# Editing a minibinder against a DUF302 protein

The starting design is a helical minibinder of 85 residues that rests mainly its third helix against the target, a DUF302 domain-containing protein from Mesorhizobium soli. Every structure and outcome here is a computed view of the interface, and none comes from a laboratory measurement.

Target sequence: MSALTEAKTFTGTKLVYQADLPFDEVLRRFHAQVGHADIPTLARLAVETPDEQAYAREIEARFVGKSGFMLFSEIDHGGWIARFGIRRHAIRLIYGNPLIAITMIREDISAGLFVPVEMLVLDTPDGGTTLSYVQPSSLIAMDRENSALRTAAEALDAKVAALVSTILDS

Starting binder sequence: MTLEELLRRDSDELKEELEEARDNAPSDEAREAAQDLLGLVYFLATRAQQKGFDSMEEYAREAVAEGELSLDEFREALEEFAAYQ

This is the structural model for those sequences.
Amino acid sequence: MSALTEAKTFTGTKLVYQADLPFDEVLRRFHAQVGHADIPTLARLAVETPDEQAYAREIEARFVGKSGFMLFSEIDHGGWIARFGIRRHAIRLIYGNPLIAITMIREDISAGLFVPVEMLVLDTPDGGTTLSYVQPSSLIAMDRENSALRTAAEALDAKVAALVSTILDS
Amino acid sequence: MTLEELLRRDSDELKEELEEARDNAPSDEAREAAQDLLGLVYFLATRAQQKGFDSMEEYAREAVAEGELSLDEFREALEEFAAYQ
Repeated sequence: MSALTEAKTFTGTKLVYQADLPFDEVLRRFHAQVGHADIPTLARLAVETPDEQAYAREIEARFVGKSGFMLFSEIDHGGWIARFGIRRHAIRLIYGNPLIAITMIREDISAGLFVPVEMLVLDTPDGGTTLSYVQPSSLIAMDRENSALRTAAEALDAKVAALVSTILDS
Repeated sequence: MTLEELLRRDSDELKEELEEARDNAPSDEAREAAQDLLGLVYFLATRAQQKGFDSMEEYAREAVAEGELSLDEFREALEEFAAYQ
């Protein structure tokens, strides 16, 4: 028999940045900063490499961009909401790096609910763009008892903020 | 290859070509140049598909005309890549 075994309420921190840039320029800058994942190849590397150092070398050489991240997928909300008469640009970017994610997952495998990370890129009426996301540590380290998990998640916070800063300042 | 020629290329073939150039690059600088151009091709191909254009060229032409994109960074990336070929 399956049942609900836990319900936990926690506080997340949502960050919203305004860019005085066209929507497509923000996307261009994002794509310039990340590698682009090939999911089948990532899966093969996990099995075929002889150890974690060899795995890390292959991942870094092929998929890790300047930011330390790779893009896994995009959800183009703007594309489908047009069916409902909403003419807006909205894309959810799903990105990360297994070599970063493992620093949290080894401390708490439930962190896998919140990695890879994401951001929403959304146009604004003035011709600008917002970038928004929930601060990773507020999700991953909601229970403050594991200091190693919290430290790793806060390092991820910094890398995401650095990526956003680069996009805004490029 | 010119940027106009690049924009008309099949994007899957171009991605594979750039991935090979990156993986076989003789220096970190050559690798980075290939990676930079590859990222721009991913952007162009993805946006063309999302917006229903038949090609990267058609998307790029429309985006420039609408003031949504400049091709200067693409020309610079292509020049950097070409310098290592």

On binder helix 3, F43 lies against target D24, L27, R28 and H31, Y42 meets target H36, and Q50 hydrogen-bonds to target E74. Binder D36 and R47 form salt bridges with target K66 and D24, respectively.

Binder Y59 also hydrogen-bonds to target D24, while binder L40, L69, E73 and F74 gather around target R28. Binder R22 and R31 reach the target backbone from E60 to R62. Each variant is compared with the current lead, the best design so far, beginning with this one.

## 1. F43R

Q: What happens when F43R puts arginine in place of phenylalanine on binder helix 3?

A: The edit is predicted to impair binding severely. F43 lies against target D24, L27, R28 and H31, but with arginine the binder has no reliable placement. Losing a nonpolar ring and bringing positive charge near target R28 are plausible causes.

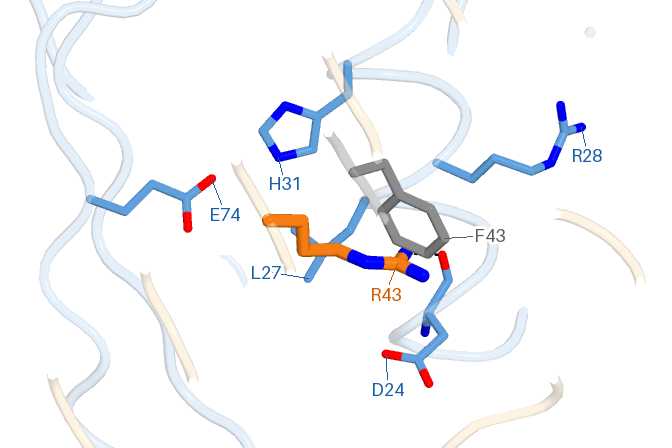
F43R beside target D24, L27, R28, H31 and E74, with the old side chain gray, the new one orange and target residues blue. Dashes in these pictures mark polar contacts in a single prediction; some don't hold up in repeat predictions, and the text doesn't count them.

## 2. F43D

Q: How does the opposite charge, F43D, fare at the same position?

A: It too is predicted to impair binding greatly. The ring's contacts give way to an uncertain binding arrangement. Since neither charge is tolerated, this patch of target helix probably favors a broad nonpolar surface.

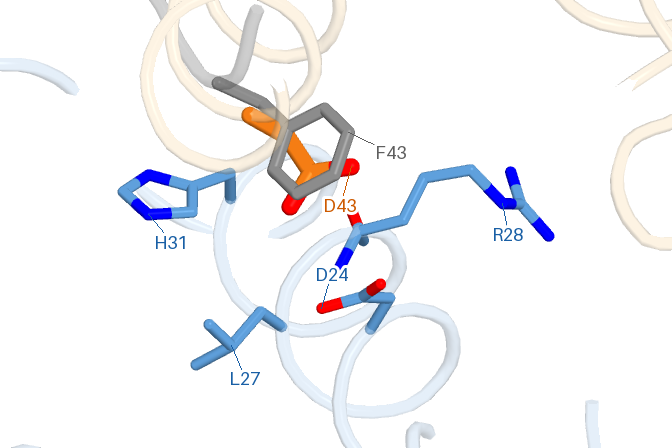
F43D with target D24, L27, R28 and H31.

## 3. E68H

Q: What does E68H, glutamate to histidine in the loop before binder helix 5, do?

A: Predicted binding is essentially unchanged, so the starting design remains the current lead. E68 only grazes target P22, D24 and E25. H68 settles against target P22, while binder L40 loses contact with target R28, and the two changes may offset each other.

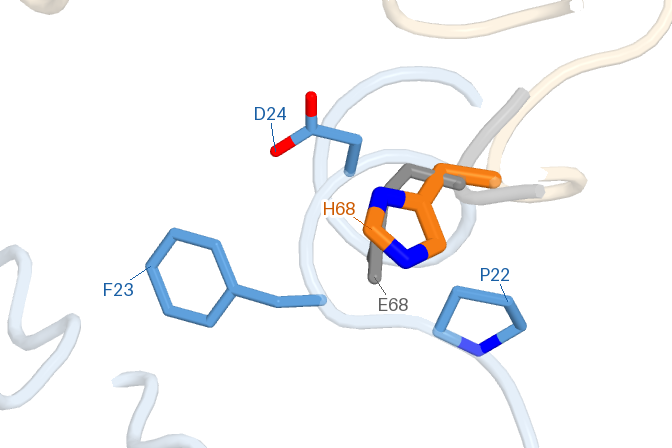
E68H near target P22, F23 and D24.

## 4. Y42G

Q: Y42G replaces a tyrosine on binder helix 3 with glycine. What follows?

A: This is predicted to impair binding sharply. Y42 rests against target H36, whereas the glycine variant cannot be placed with confidence. Glycine leaves no side chain for that contact, and its flexibility may also loosen the helix.

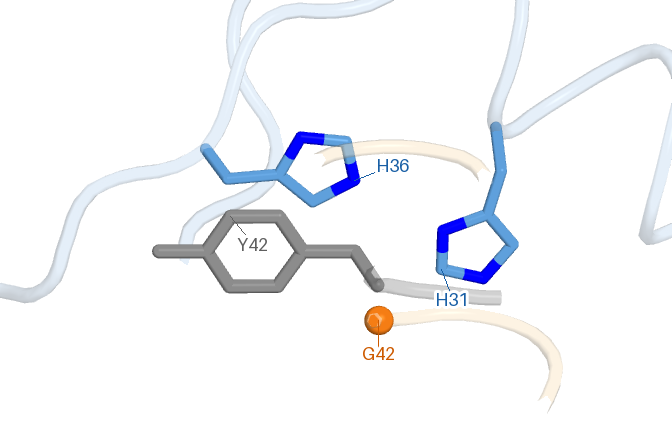
Y42G with target H31 and H36.

## 5. E68Q

Q: What is the effect of E68Q, which turns the binder's loop glutamate into glutamine?

A: E68Q is predicted to improve binding, and the variant becomes the current lead. Where glutamate hardly meets the target, Q68 lies against target D24 and hydrogen-bonds to its backbone. Binder L69 gains contact with that aspartate too.

A neutral amide can donate hydrogen bonds and should approach this acidic patch more easily than a carboxylate. Histidine also removes the negative charge without a clear benefit, so glutamine's shape and bonding probably matter.

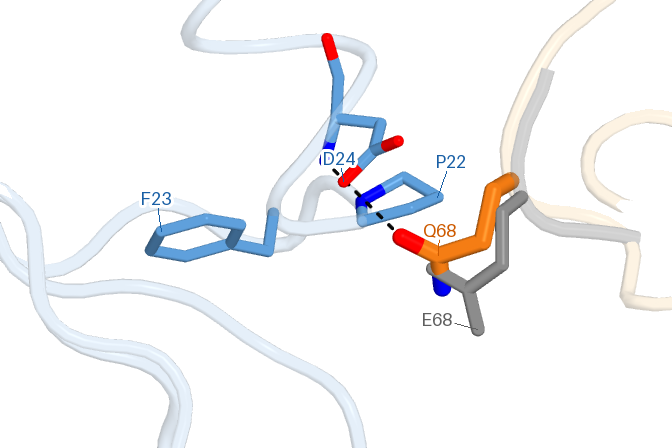
E68Q near target P22, F23 and D24.

## 6. L69R

Q: With Q68 carried forward, how does L69R, leucine to arginine at the next loop position, perform?

A: The variant is predicted to impair binding heavily. L69 touches target D24 and R28, whereas R69 forms a salt bridge with target E25 but sits close to the positive R28. Binder Q68 loses its packing and hydrogen bond with target D24, and binder Y59 loses its packing there.

Binder E73 gains a salt bridge with target R28, yet the new charge pairs apparently cannot repay the disruption.

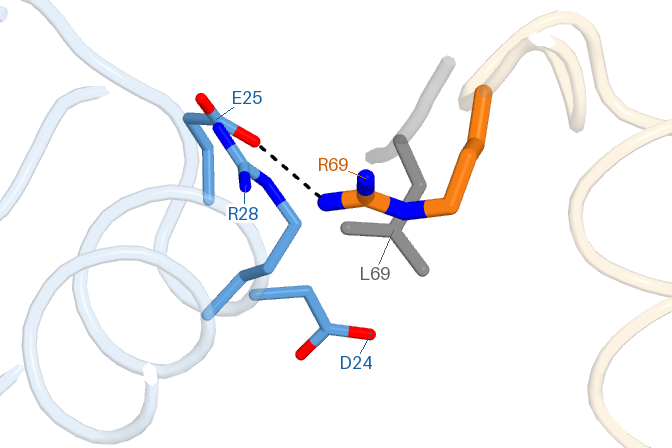
L69R among target D24, E25 and R28.

## 7. Q50A

Q: What comes of Q50A, glutamine to alanine on binder helix 3?

A: Alanine here is predicted to impair binding greatly. Q50 hydrogen-bonds to target E74 and lies against D76 on a target strand, while A50 merely brushes D76.

Elsewhere, binder R31 loses its backbone bond to target A61, binder Q68 loses its hold on target D24, and binder R22 sits near the like charge of target R62. Q50 may therefore help position the whole binder.

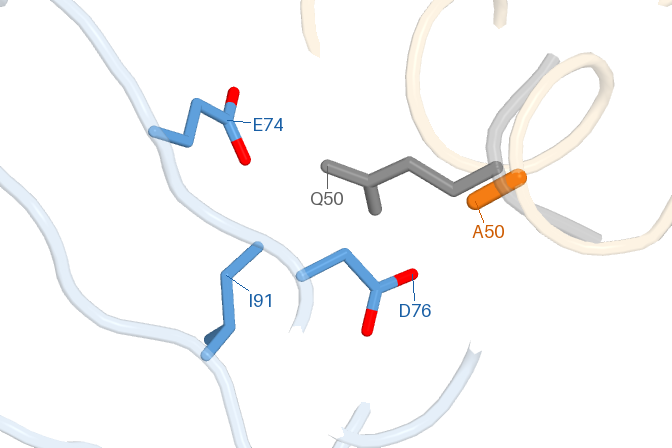
Q50A with target E74, D76 and I91.

## 8. F43R

Q: How does F43R behave in a binder that now carries Q68?

A: Once more it is predicted to impair binding severely. No dependable arrangement replaces the ring's fit against target D24, L27, R28 and H31. The added loop contacts seem unable to compensate.

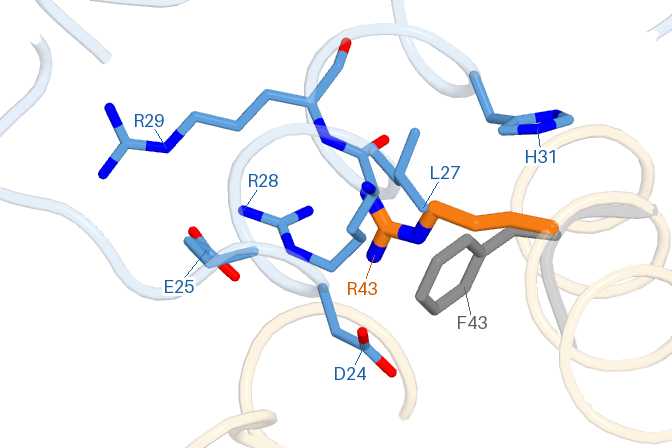
F43R laid onto the earlier design's pose, with target D24, E25, L27, R28, R29 and H31.

## 9. G39N

Q: G39N exchanges glycine for asparagine on binder helix 3. What is the result?

A: The edit is predicted to improve binding and joins E68Q in the current lead. G39 scarcely reaches target H31 and H36. N39 hydrogen-bonds to the backbone of target A32 and nestles against A32 and H36, suggesting that a small amide fills unused space.

Binder Q68 also gains a hydrogen bond to the backbone of target F23, although binder R22 loses its packing against target R62.

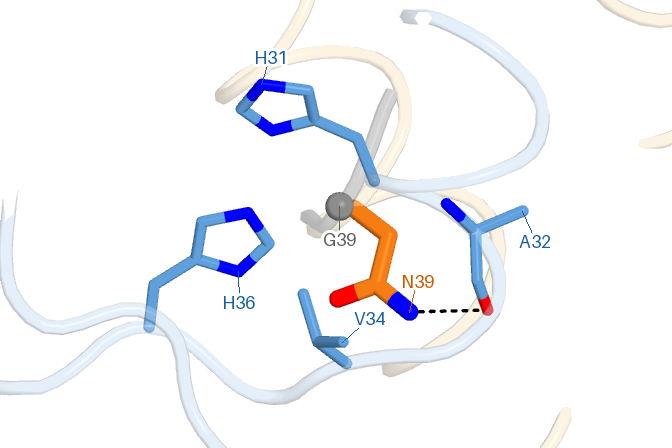
G39N beside target H31, A32, V34 and H36.

## 10. E73D

Q: With N39 and Q68 in place, what does E73D, a shorter acid on binder helix 5, change?

A: Predicted binding stays about level, and the edit is not kept. Like E73, D73 lies against target R28, and it adds a salt bridge there. That gain may be cancelled by its nearness to the negative target E25 and the loss of a backbone hydrogen bond between binder Q68 and target E25.

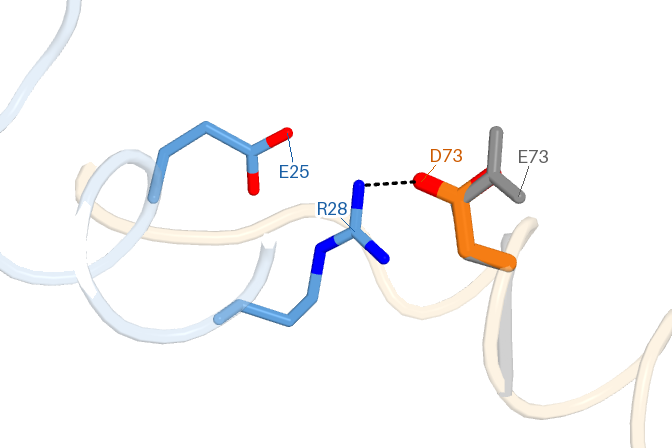
E73D with target E25 and R28.

## 11. L69K

Q: How does lysine fare in place of the binder's loop leucine, in L69K?

A: L69K is predicted to impair binding. Leucine touches target D24 and R28, but lysine finds no lasting partner. Binder Q68 loses its bonds to the backbone of target F23 and D24, along with its packing on D24, though binder E73 gains a salt bridge with target R28.

Both positive replacements for L69 disturb Q68, suggesting that leucine helps seat the loop.

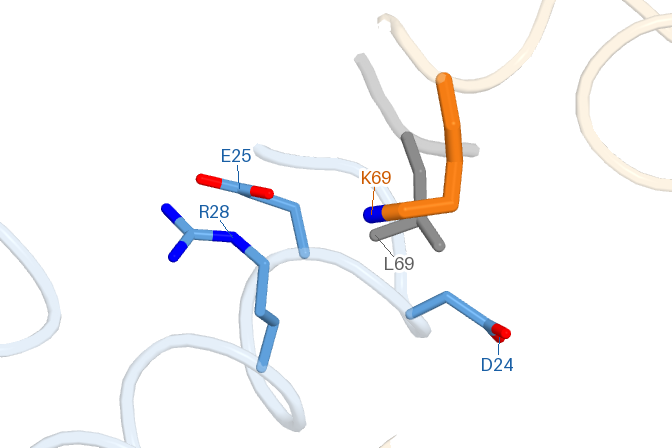
L69K among target D24, E25 and R28.

## 12. Y59T

Q: What happens with Y59T, tyrosine to threonine on binder helix 4?

A: This variant is predicted to impair binding drastically. Y59 both touches and hydrogen-bonds to target D24, while the threonine variant has no trustworthy placement. Threonine keeps a hydroxyl group but is probably too short to deliver it to the same spot.

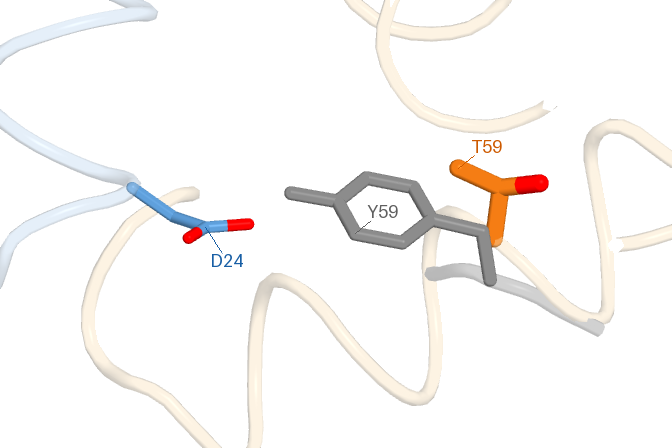
Y59T laid onto the earlier design's pose, with target D24.

## 13. F43Y

Q: F43Y adds a hydroxyl to the binder's phenylalanine ring. How does the design respond?

A: The addition is predicted to impair binding greatly. Y43 still lies against target L27, R28 and H31, but trades packing on target D24 for hydrogen bonds to its side chain and backbone. Binder Y59 loses its packing on that aspartate, and binder Q68 loses its bonds to the backbone of target F23 and D24.

The hydroxyl appears to compete for a site that other binder residues already use.

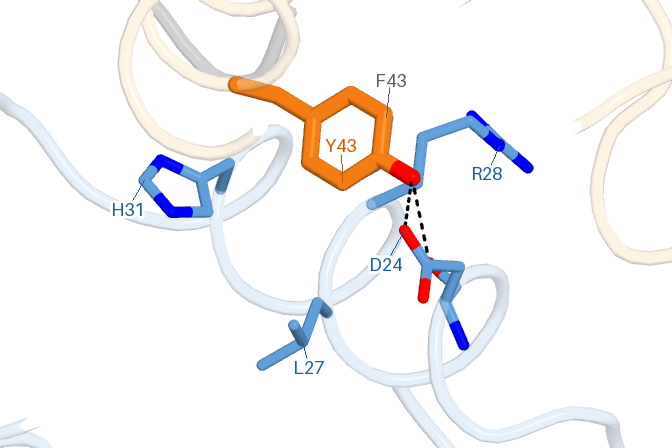
F43Y with target D24, L27, R28 and H31.

## 14. R47Q

Q: What is the effect of R47Q, arginine to glutamine on binder helix 3?

A: Glutamine is predicted to impair binding. R47 forms a salt bridge with target D24 and touches target L27, whereas Q47 only skims target L27, H31, E74 and I91. Binder F43 also loses contact with target D24. Binder K51 picks up a salt bridge to that aspartate, apparently an incomplete substitute for arginine's charge and reach.

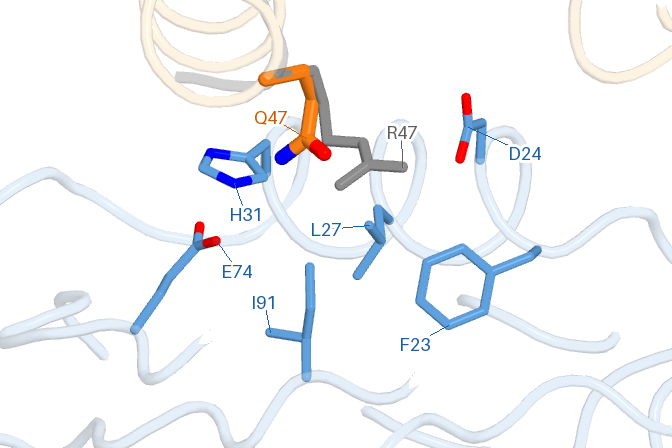
R47Q with target F23, D24, L27, H31, E74 and I91.

## 15. F43I

Q: How does F43I, which puts nonpolar isoleucine at binder position 43, turn out?

A: It is predicted to impair binding by a wide margin. Without the ring against target D24, L27, R28 and H31, the binder's position becomes uncertain. Nonpolar character alone seems insufficient, and a short, branched side chain probably cannot cover the same surface.

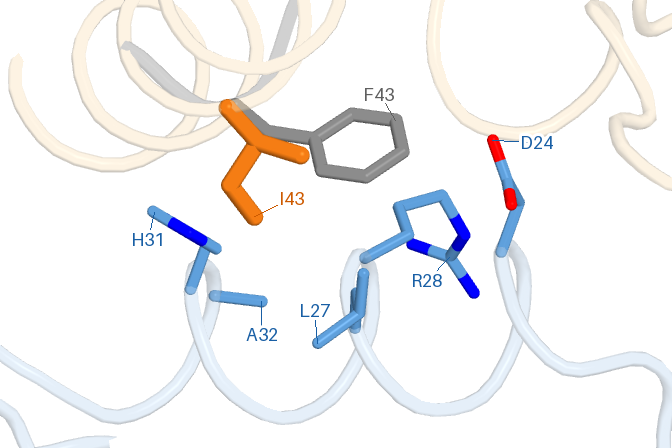
F43I laid onto the earlier design's pose, with target D24, L27, R28, H31 and A32.

## 16. E73Q

Q: What does E73Q, an amide in place of the acid on binder helix 5, do?

A: Binding is predicted to be much the same, so the current lead stands. Q73 rests against target R28 just as E73 does, suggesting that a negative charge is not essential here.

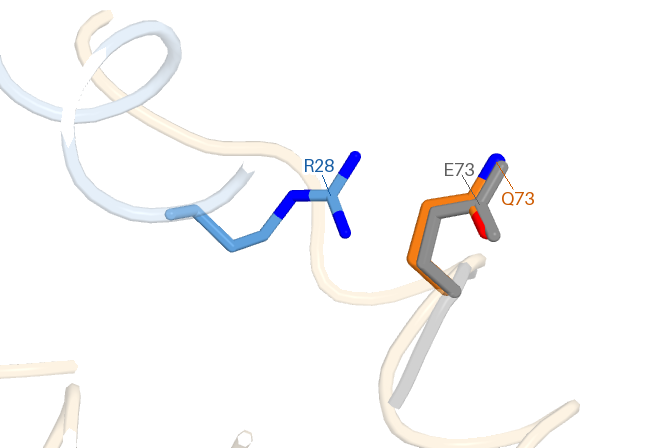
E73Q beside target R28.

## The resulting design

The best design overall is variant 9, carrying G39N and E68Q. Together these edits are predicted to improve binding greatly over the start, and the interface is modelled with confidence.

Final binder sequence: MTLEELLRRDSDELKEELEEARDNAPSDEAREAAQDLLNLVYFLATRAQQKGFDSMEEYAREAVAEGQLSLDEFREALEEFAAYQ

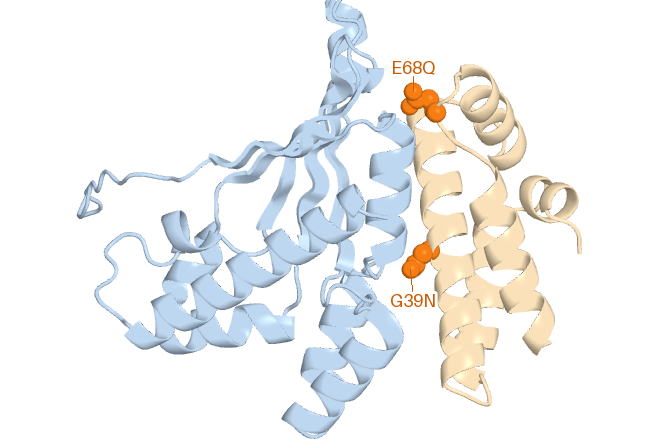
The whole final complex, with the target pale blue, the binder pale orange and the edited side chains N39 and Q68 as orange spheres.

## What this target wants from a binder

The predictions favor phenylalanine at binder position 43, against the target helix bearing D24, L27, R28 and H31. Around target D24, they favor a long positive side chain at binder position 47, tyrosine's reach at 59 and a nonpolar leucine at 69. Binder Y42 against target H36 and binder Q50 against target E74 and D76 also appear to carry the interface.

The predicted gains come from neutral amides that reach the target backbone: asparagine at binder position 39 and glutamine at 68. Binder position 73 is more tolerant, accepting glutamate, aspartate or glutamine about equally.

The predictions argue against charge, isoleucine or an added hydroxyl at binder position 43, positive charge at 69, and the shorter side chains tried at 42, 47, 50 and 59. They also disfavor gaining a salt bridge or hydrogen bond at the cost of the existing network around target D24.